Client: A lone tyrosine sits on a strand among the largely hydrophobic residues of this site. The target is a BrnT family toxin from Alphaproteobacteria, possibly just one domain, and the binder is a nanobody.

Target sequence: MDIEFDPAKDVANVAKHGLSLADAAEFDLSTAVVLVDDRFDYRETRYRAFGLVGGEARCLVFAVRGATIRAISYRRAHRKEIRRHGL

Starting nanobody: QVQLVESGGGLVQAGGSLRLSCAASGFTFGNYIFHWYRQAPGKEREWVAAIIDGNGVTHYADSVKGRFTISRDNAKNTVYLQMNSLKPEDTAVYYCNVVIFGRGISSSEYWGQGTQVTVSA

This is the structural model for those sequences.
């Protein structure tokens, strides 16, 4: 499964969240709670997905480019988000 | 094969209403998000609205909030865009779109042919 990402954003994501954007490959979007990201980008639609990976709630922000997913940020979900989305 | 066919476009006076339909067929397994987009001449395509399969959660661009409503009829596999209080700036080709999220990190994206909406002053 191939994930596209900006290497500079990956370095930043690891520094900030302790997770690589490449690790988003472990996410299962078919069972995730997927929302349209509130931040509007007129050139592309962004999504926010909440799901469990190894029993831990994660949040993935990504865009779709045809059949390819571009990971933008990847972090642990906050307690409020877990409660809001029934994780 | 997934197919999307839009209908319901036309010419309408400012302040009027139109209801667009997007008939969908050929569905496969996945987590579905339906969108409407629009593109006016000489402009980039603009996202308008989305509806999330399953929970029915909707999202709208600021420019259409309160005037447009996206909805879905699962029994007919049809997505609607009810457009009220239309303005000349709503003139565009409107496209139905679906993004399907499969197992793991997988997606597919399908577009309809578009339907013209023209709003006259």
């Amino acid at each position: 499964m191939d994930i596209e990402f900006d290497p500079a954003k990956d370095v930043a994501n690891v520094a900030k969240h302790g997770l690589s954007l490449a690790d988003a490959a472990e996410f299962d979007l078919s069972t995730a709670v997927v929302l349209v990201d509130d931040r509007f980008d007129y050139r592309e639609t962004r999504y926010r997905a909440f799901g469990l990976v190894g029993g831990e709630a994660r949040c993935l922000v990504f865009a779709v480019r045809g059949a390819t997913i571009r990971a933008i940020s990847y972090r642990r979900a906050h307690r409020k988000e877990i409660r809001r989305h029934g994780l | 094969q997934v197919q999307l066919v839009e209908s319901g476009g036309g010419l309408v006076q400012a302040g009027g209403s139109l209801r667009l339909s997007c008939a969908a067929s050929g569905f496969t397994f996945g987590n579905y998000i339906f969108h409407w987009y629009r593109q006016a001449p000489g402009k980039e395509r603009e996202w308008v609205a989305a509806i999330i399969d399953g929970n029915g959660v909707t999202h709208y661009a600021d420019s259409v909030k309160g005037r447009f409503t996206i909805s879905r009829d699962n029994a007919k596999n049809t997505v609607y865009l009810q457009m009220n209080s239309l303005k000349p700036e709503d003139t565009a080709v409107y496209y139905c779109n679906v993004v399907i999220f499969g197992r793991g990190i997988s997606s597919s994206e399908y577009w309809g042919q578009g339907t013209q909406v023209t709003v006259s002053a």

How does the nanobody meet that tyrosine?

Consultant: Every structure and outcome here is computed, and none of these binders has been made or assayed. Numbering runs sequentially along each chain, without an antibody scheme. The tyrosine is the target's Tyr47, and the binder's Ile33, His35 and Phe101 lie against it, with His35 adding a hydrogen bond. Each step introduces mutations into the template, meaning the best design so far.

Client: The first step is I105F, in CDR3. Ile105 touches the target's Met1, Ile3, Ala24, Ala25, Phe27, Leu29 and Ile69.

Consultant: The two are about level by the score, so the template stays. The ring trades target Met1 for Leu60, and new hydrogen bonds reach the backbones of target Phe27 and Gly66. This hydrophobic patch seems to accept a larger residue without rewarding it.

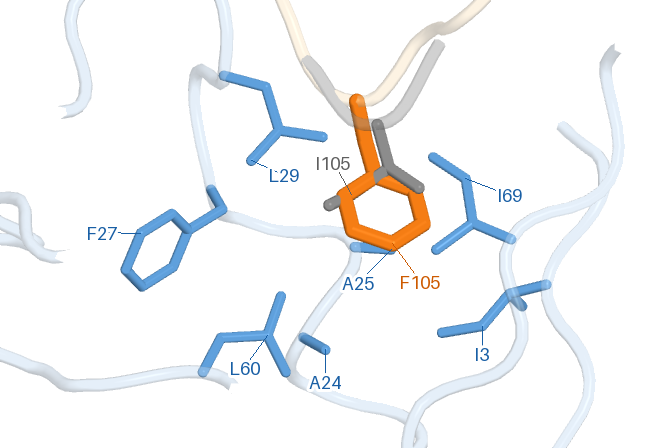
I105F near target Ile3, Phe27, Leu29 and Leu60, with the old side chain gray, the new one orange and target residues blue. Throughout, dashed lines are the polar contacts of just the one model drawn; the description keeps to bonds found in a majority of the models.

Client: What about A50L, in CDR2? Ala50 only grazes target Val36.

Consultant: It is predicted to bind more weakly. Leucine does rest on Val36, but binder Ile33, His35 and Tyr37 lose contacts with target Val34, Tyr47 and Thr45, respectively. The added bulk may push its neighbors out of place.

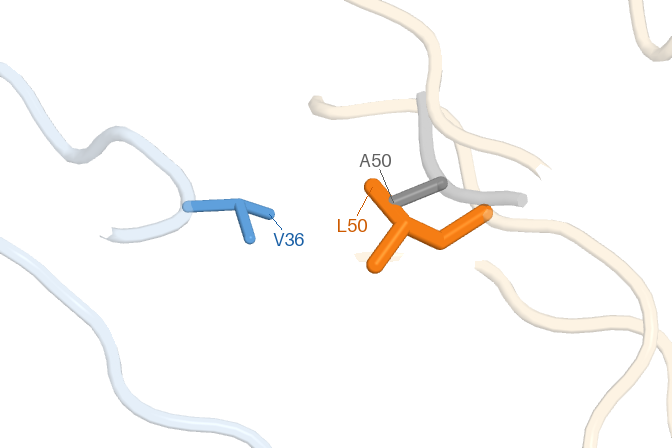
A50L beside target Val36.

Client: And I52T, also in CDR2? Ile52 brushes the target strand at Val34, Leu35 and Val36.

Consultant: This one is superior by the score and becomes the template. Thr52 settles against target Leu35, as does binder Ile33, and binder His59 reaches target Asp38, though contacts with target Ser30 and Val64 are lost. A smaller side chain may let the strand sit closer.

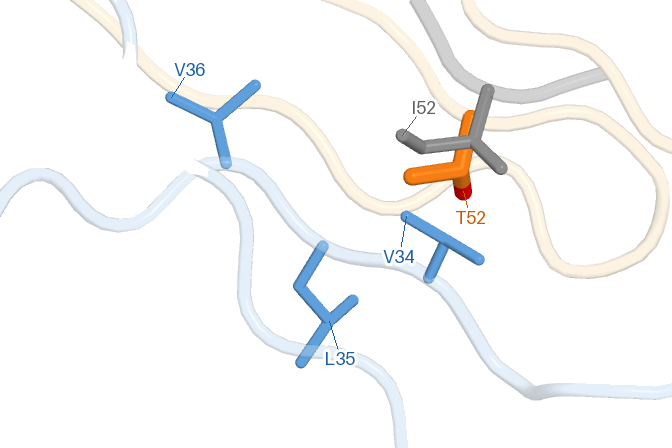
I52T along target Val34, Leu35 and Val36.

Client: Next is A50F/G102Y. Ala50 now rests on target Val36, and Gly102 in CDR3 shares a backbone hydrogen bond with target Ser30.

Consultant: Predicted binding is far weaker. Both contacts survive, but binder His59 loses its hold on target Val36 and Asp38. Crowding at position 50 would fit the leucine result, although either mutation could be responsible.

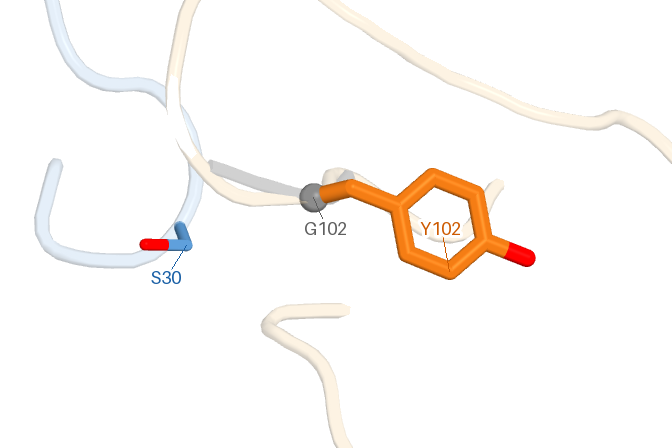
G102Y beside target Ser30.

Client: How does F101H fare? Phe101, in CDR3, lies among target Leu29, Val34, Tyr47 and Phe62.

Consultant: It is far inferior by the score, and the complex has no reliable placement. Histidine is smaller and more polar, so it probably suits this greasy hollow poorly.

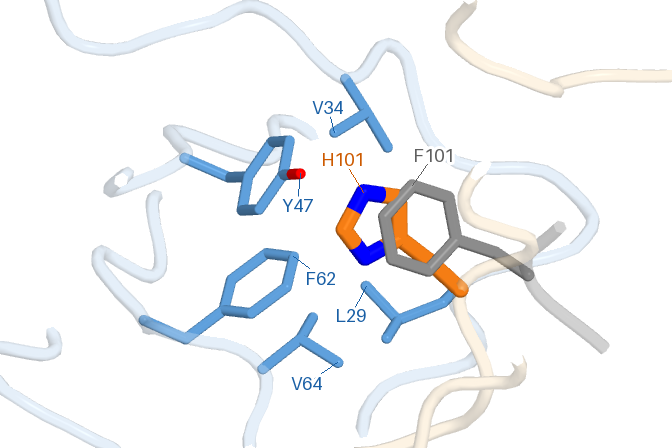
F101H laid onto the template's pose, among target Leu29, Val34, Tyr47 and Phe62.

Client: Then F101S/S107R? Phe101 fills that hollow, and Ser107 in CDR3 leans on target Val64.

Consultant: The pair is predicted to bind much more weakly, with no trustworthy pose. Removing the ring could be enough to explain it, but the arginine's share cannot be separated.

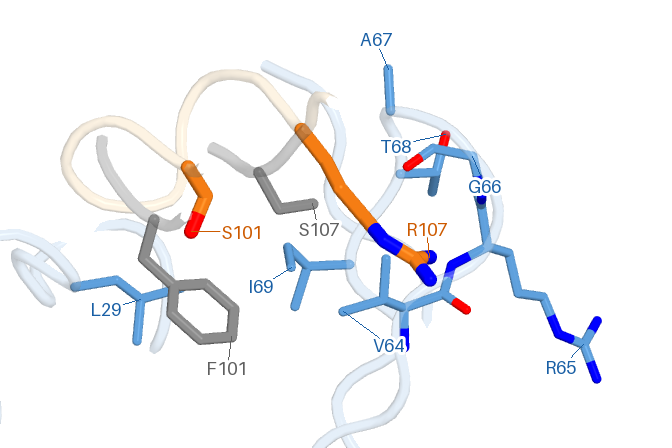
F101S/S107R laid onto the template's pose, near target Leu29, Val64 and Ile69.

Client: What does S107D do alone, where serine meets target Val64?

Consultant: The score puts it far below the template, and its position on the target is uncertain. A carboxylate is probably costly to strip of water beside a valine and backbone carbonyls.

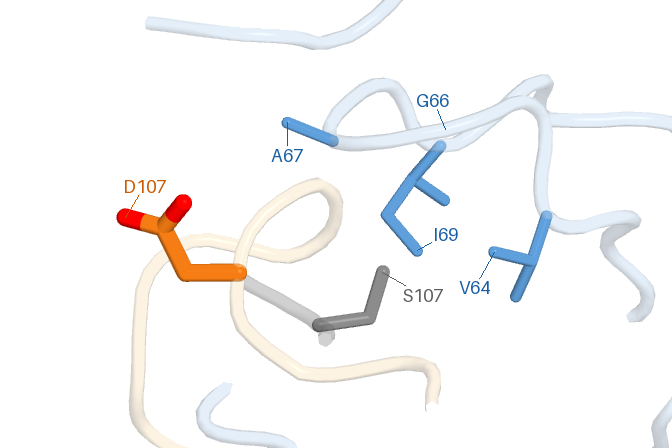
S107D laid onto the template's pose, near target Val64, Gly66, Ala67 and Ile69.

Client: And T52A/S107E? Thr52 touches target Leu35, while Ser107 touches target Val64.

Consultant: Much weaker binding is predicted, without a dependable pose. Glutamate may share aspartate's problem, though trimming Thr52 could also contribute.

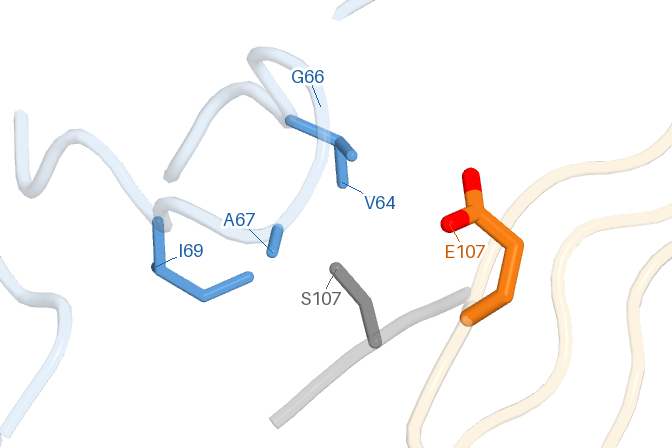
S107E laid onto the template's pose, near target Val64, Gly66, Ala67 and Ile69.

Client: Consider G102L/G104Q, both in CDR3. Through their backbones, Gly102 hydrogen-bonds to target Ser30, and Gly104 to target Asp28 and Leu29.

Consultant: The result is inferior by the score. Those bonds disappear, Leu102 only skims the target, and Gln104 finds no lasting contact. Glycine allows backbone angles that other residues resist, and the loop may need that freedom at one or both positions.

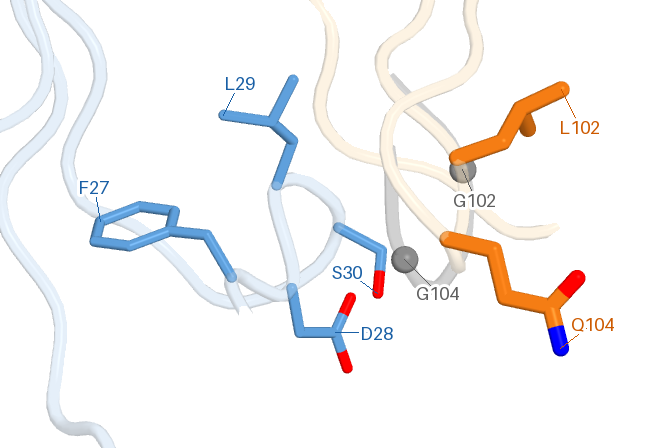
G102L/G104Q near target Phe27, Asp28, Leu29 and Ser30.

Client: What of I33L/F101Y? Ile33, in CDR1, touches target Val34, Leu35 and Tyr47, next to Phe101 in its hollow.

Consultant: It is far inferior by the score, and no convincing pose emerges. Tyrosine might bury an unpartnered hydroxyl, or leucine's different branching might spoil the fit against the strand.

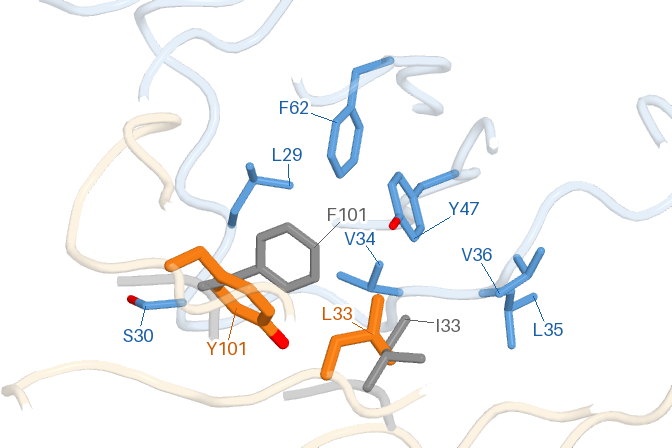
I33L/F101Y among target Leu29, Val34, Leu35, Tyr47 and Phe62.

Client: Now G54L/S106N. Gly54 in CDR2 has no persistent contact, and Ser106 in CDR3 just brushes target Leu29.

Consultant: This variant is predicted to bind more tightly and becomes the template. Leu54 grazes target Thr31, Ala32 and Val33, and Asn106 rests on target Met1. Binder Ser107 leaves target Val64 and hydrogen-bonds to the backbone of Gly66, Ala67 and Thr68, while binder Phe101 regains Val64. The loop may sit better, but neither mutation can be credited alone.

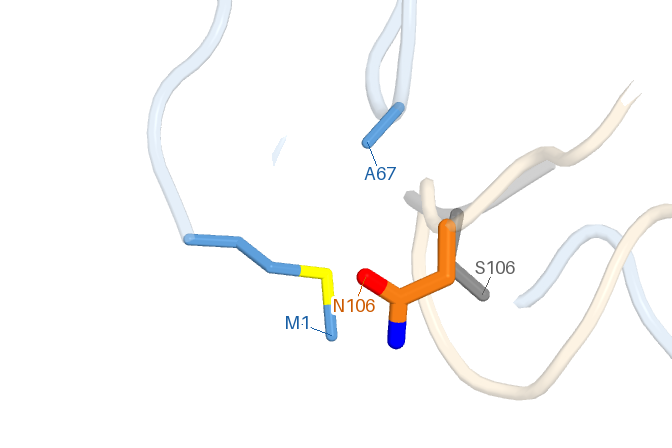
S106N near target Met1 and Ala67.

Client: How about N55H/F101T/R103A? Asn55 in CDR2 lightly touches target Val33, Phe101 occupies its hollow, and Arg103 in CDR3 skims target Asp28 and Ser30.

Consultant: Predicted binding is far weaker, and the pose is unreliable. Since the other two residues make only faint contacts, losing the phenylalanine is the likeliest cause.

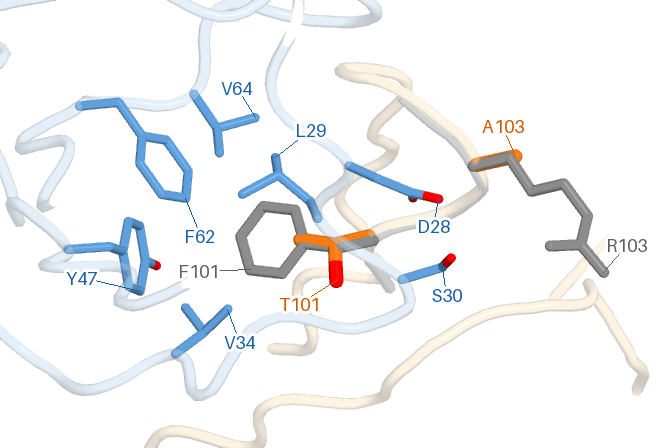
F101T/R103A near target Asp28, Leu29, Val34, Tyr47 and Phe62.

Client: And T52S/G102E/S107R? Thr52 now just grazes target Val34 and Leu35, Gly102 bonds to target Ser30, and Ser107 bonds to the backbone from target Gly66 to Thr68.

Consultant: By the score, it is far inferior. Positions 52 and 102 keep their contacts. Arg107 reaches target Val64 but retains only the Gly66 bond, and binder His59 loses contacts with target Leu35 and Val36. A long, charged residue may fit poorly at 107, though it is not isolated here.

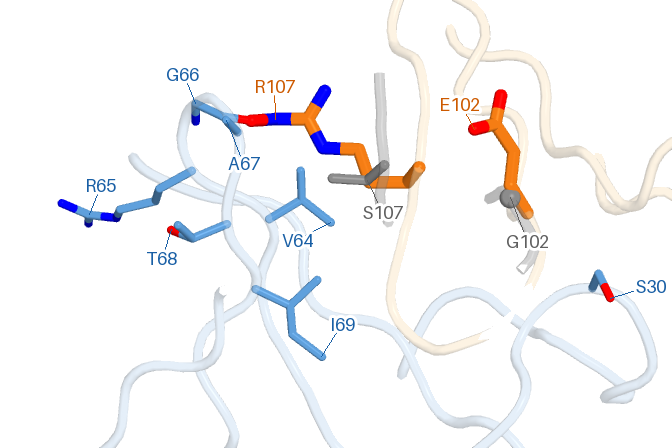
G102E/S107R near target Ser30, Val64, Gly66, Ala67 and Thr68.

Client: Take F29Q/I105L. The binder's Phe29, in CDR1, rests on target Ser30, and Ile105 on target Ile3, Ala25 and Ile69.

Consultant: It is predicted to bind far more weakly. Gln29 makes no stable contact. Leu105 swaps target Ala25 for Phe27 and Leu29, and binder Ser107 loses its bonds to target Gly66, Ala67 and Thr68, which suggests that CDR3 shifts.

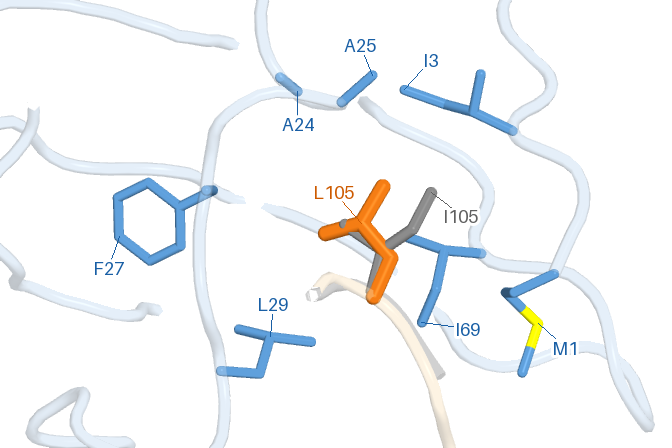
I105L among target Ile3, Ala25, Phe27, Leu29 and Ile69.

Client: What about I105L by itself, from those same Ile105 contacts?

Consultant: It is inferior by the score, though less so than the pair, so F29Q probably adds to that loss. Leucine touches more of the target, adding Met1, Phe27 and Leu29, yet binder Ser107 loses its bonds to target Ala67 and Thr68. With phenylalanine tolerated earlier, shape seems to matter more than size.

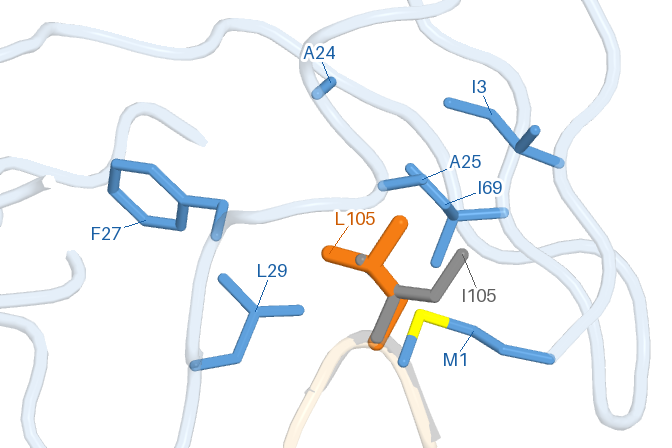
I105L among target Met1, Ile3, Phe27, Leu29 and Ile69.

Client: Next, I33K/G104D. Ile33 lies on target Val34 and Tyr47, and the Gly104 backbone bonds to target Asp28 and Leu29.

Consultant: Much weaker binding is expected, and no pose is credible. Lysine brings charge to a hydrophobic surface, while aspartate replaces a flexible glycine near the target's own Asp28. Either could be harmful.

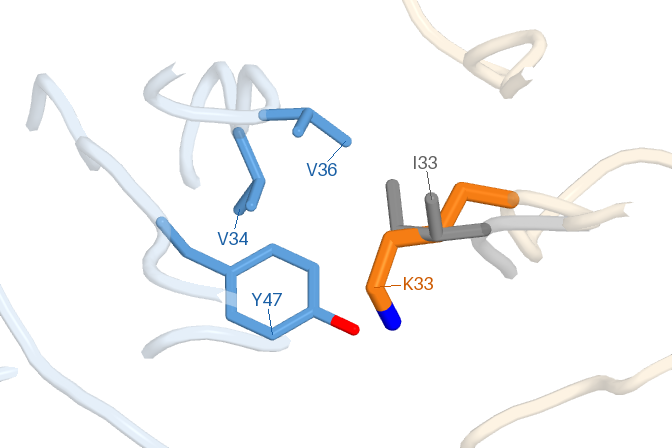
I33K laid onto the template's pose, near target Val34, Val36 and Tyr47.

Client: How does S107D fare on this template, where Ser107 bonds to the backbone of target Gly66, Ala67 and Thr68?

Consultant: It is again far inferior by the score, with no settled placement. The same result on two templates strengthens the inference that negative charge is unwelcome here.

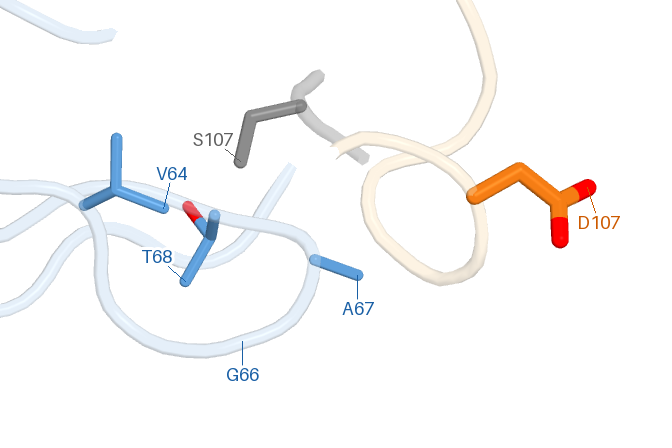
S107D laid onto the template's pose, near target Val64, Gly66, Ala67 and Thr68.

Client: And F101Y/G102L/G104E? Phe101 sits in the hollow, and the glycines bond to target Asp28, Leu29 and Ser30.

Consultant: The trio is predicted to bind far more weakly and lacks a reliable pose. It alters both the buried ring and the adjoining turn, so the cause cannot be narrowed to one mutation.

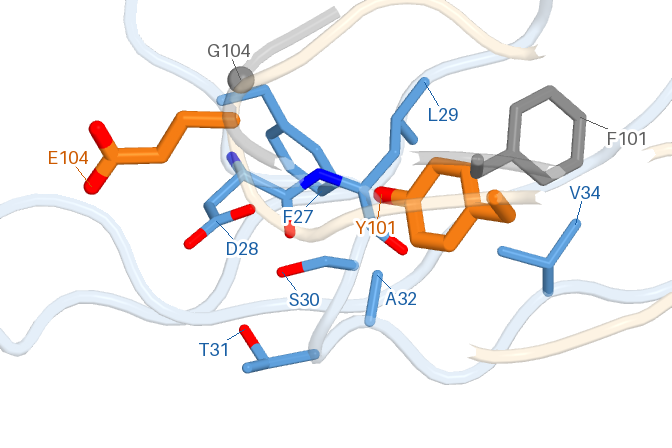
F101Y/G104E laid onto the template's pose, near target Asp28, Leu29, Ser30 and Val34.

Client: What about N55T/N106S/S107V? Asn55 brushes target Val33, Asn106 rests on target Met1, and Ser107 has its bonds to the target backbone.

Consultant: It is superior by the score and becomes the template. Val107 lies against target Val64 and Thr68 and keeps the backbone bond to Ala67. Thr55 grazes target Leu35, and the restored Ser106 grazes target Met1 and Ala67. A compact hydrophobic residue plausibly suits position 107, although the gain belongs to the three mutations together.

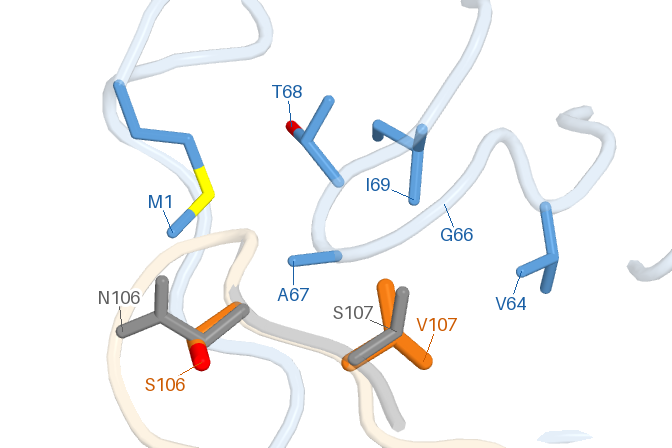
N106S/S107V near target Met1, Val64, Ala67 and Thr68.

Client: Which design is best overall?

Consultant: That one, carrying I52T/G54L/N55T/S107V relative to the start. It is predicted to bind far more tightly than the starting nanobody, and its interface is modelled with confidence.

Final nanobody: QVQLVESGGGLVQAGGSLRLSCAASGFTFGNYIFHWYRQAPGKEREWVAAITDLTGVTHYADSVKGRFTISRDNAKNTVYLQMNSLKPEDTAVYYCNVVIFGRGISVSEYWGQGTQVTVSA

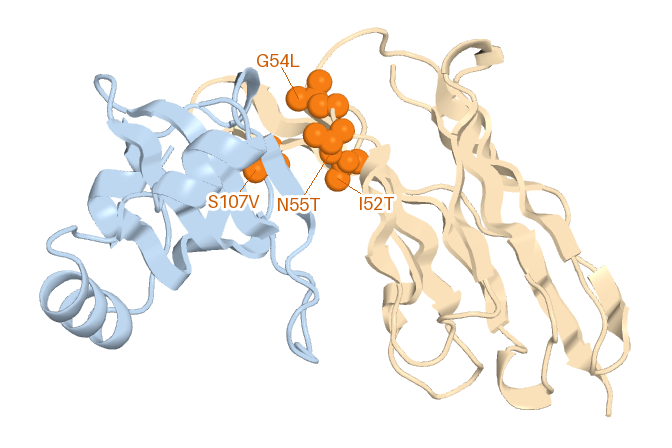
The whole final complex, with the target pale blue, the binder pale orange and side chains that differ from the start as orange spheres.

Client: So what does this target want from a binder?

Consultant: The predictions favor a CDR3 with phenylalanine at 101, among target Leu29, Val34, Tyr47 and Phe62. They favor glycines at 102 and 104 for backbone bonds to target Asp28 through Ser30, and isoleucine at 105 against target Ile3, Ala25 and Ile69, with phenylalanine comparable on the starting design. Position 107 does best small and uncharged, as valine or serine.

Outside CDR3, the favored design keeps Asn31 bonded to the backbone of target Leu29 and Ala32, Ile33 and His35 on target Tyr47, and Tyr37 bonded to target Thr45. Its Trp47, Thr52, Val57 and His59 cover the target stretch from Leu35 to Asp38, with a small alanine at 50 and threonine preferred to isoleucine at 52.

The predictions disfavor bulk at 50, polar replacements at 101, leucine at 105 and charge at 107. Replacing the two glycines or Ile33 also looks risky, though those changes appear only alongside other mutations.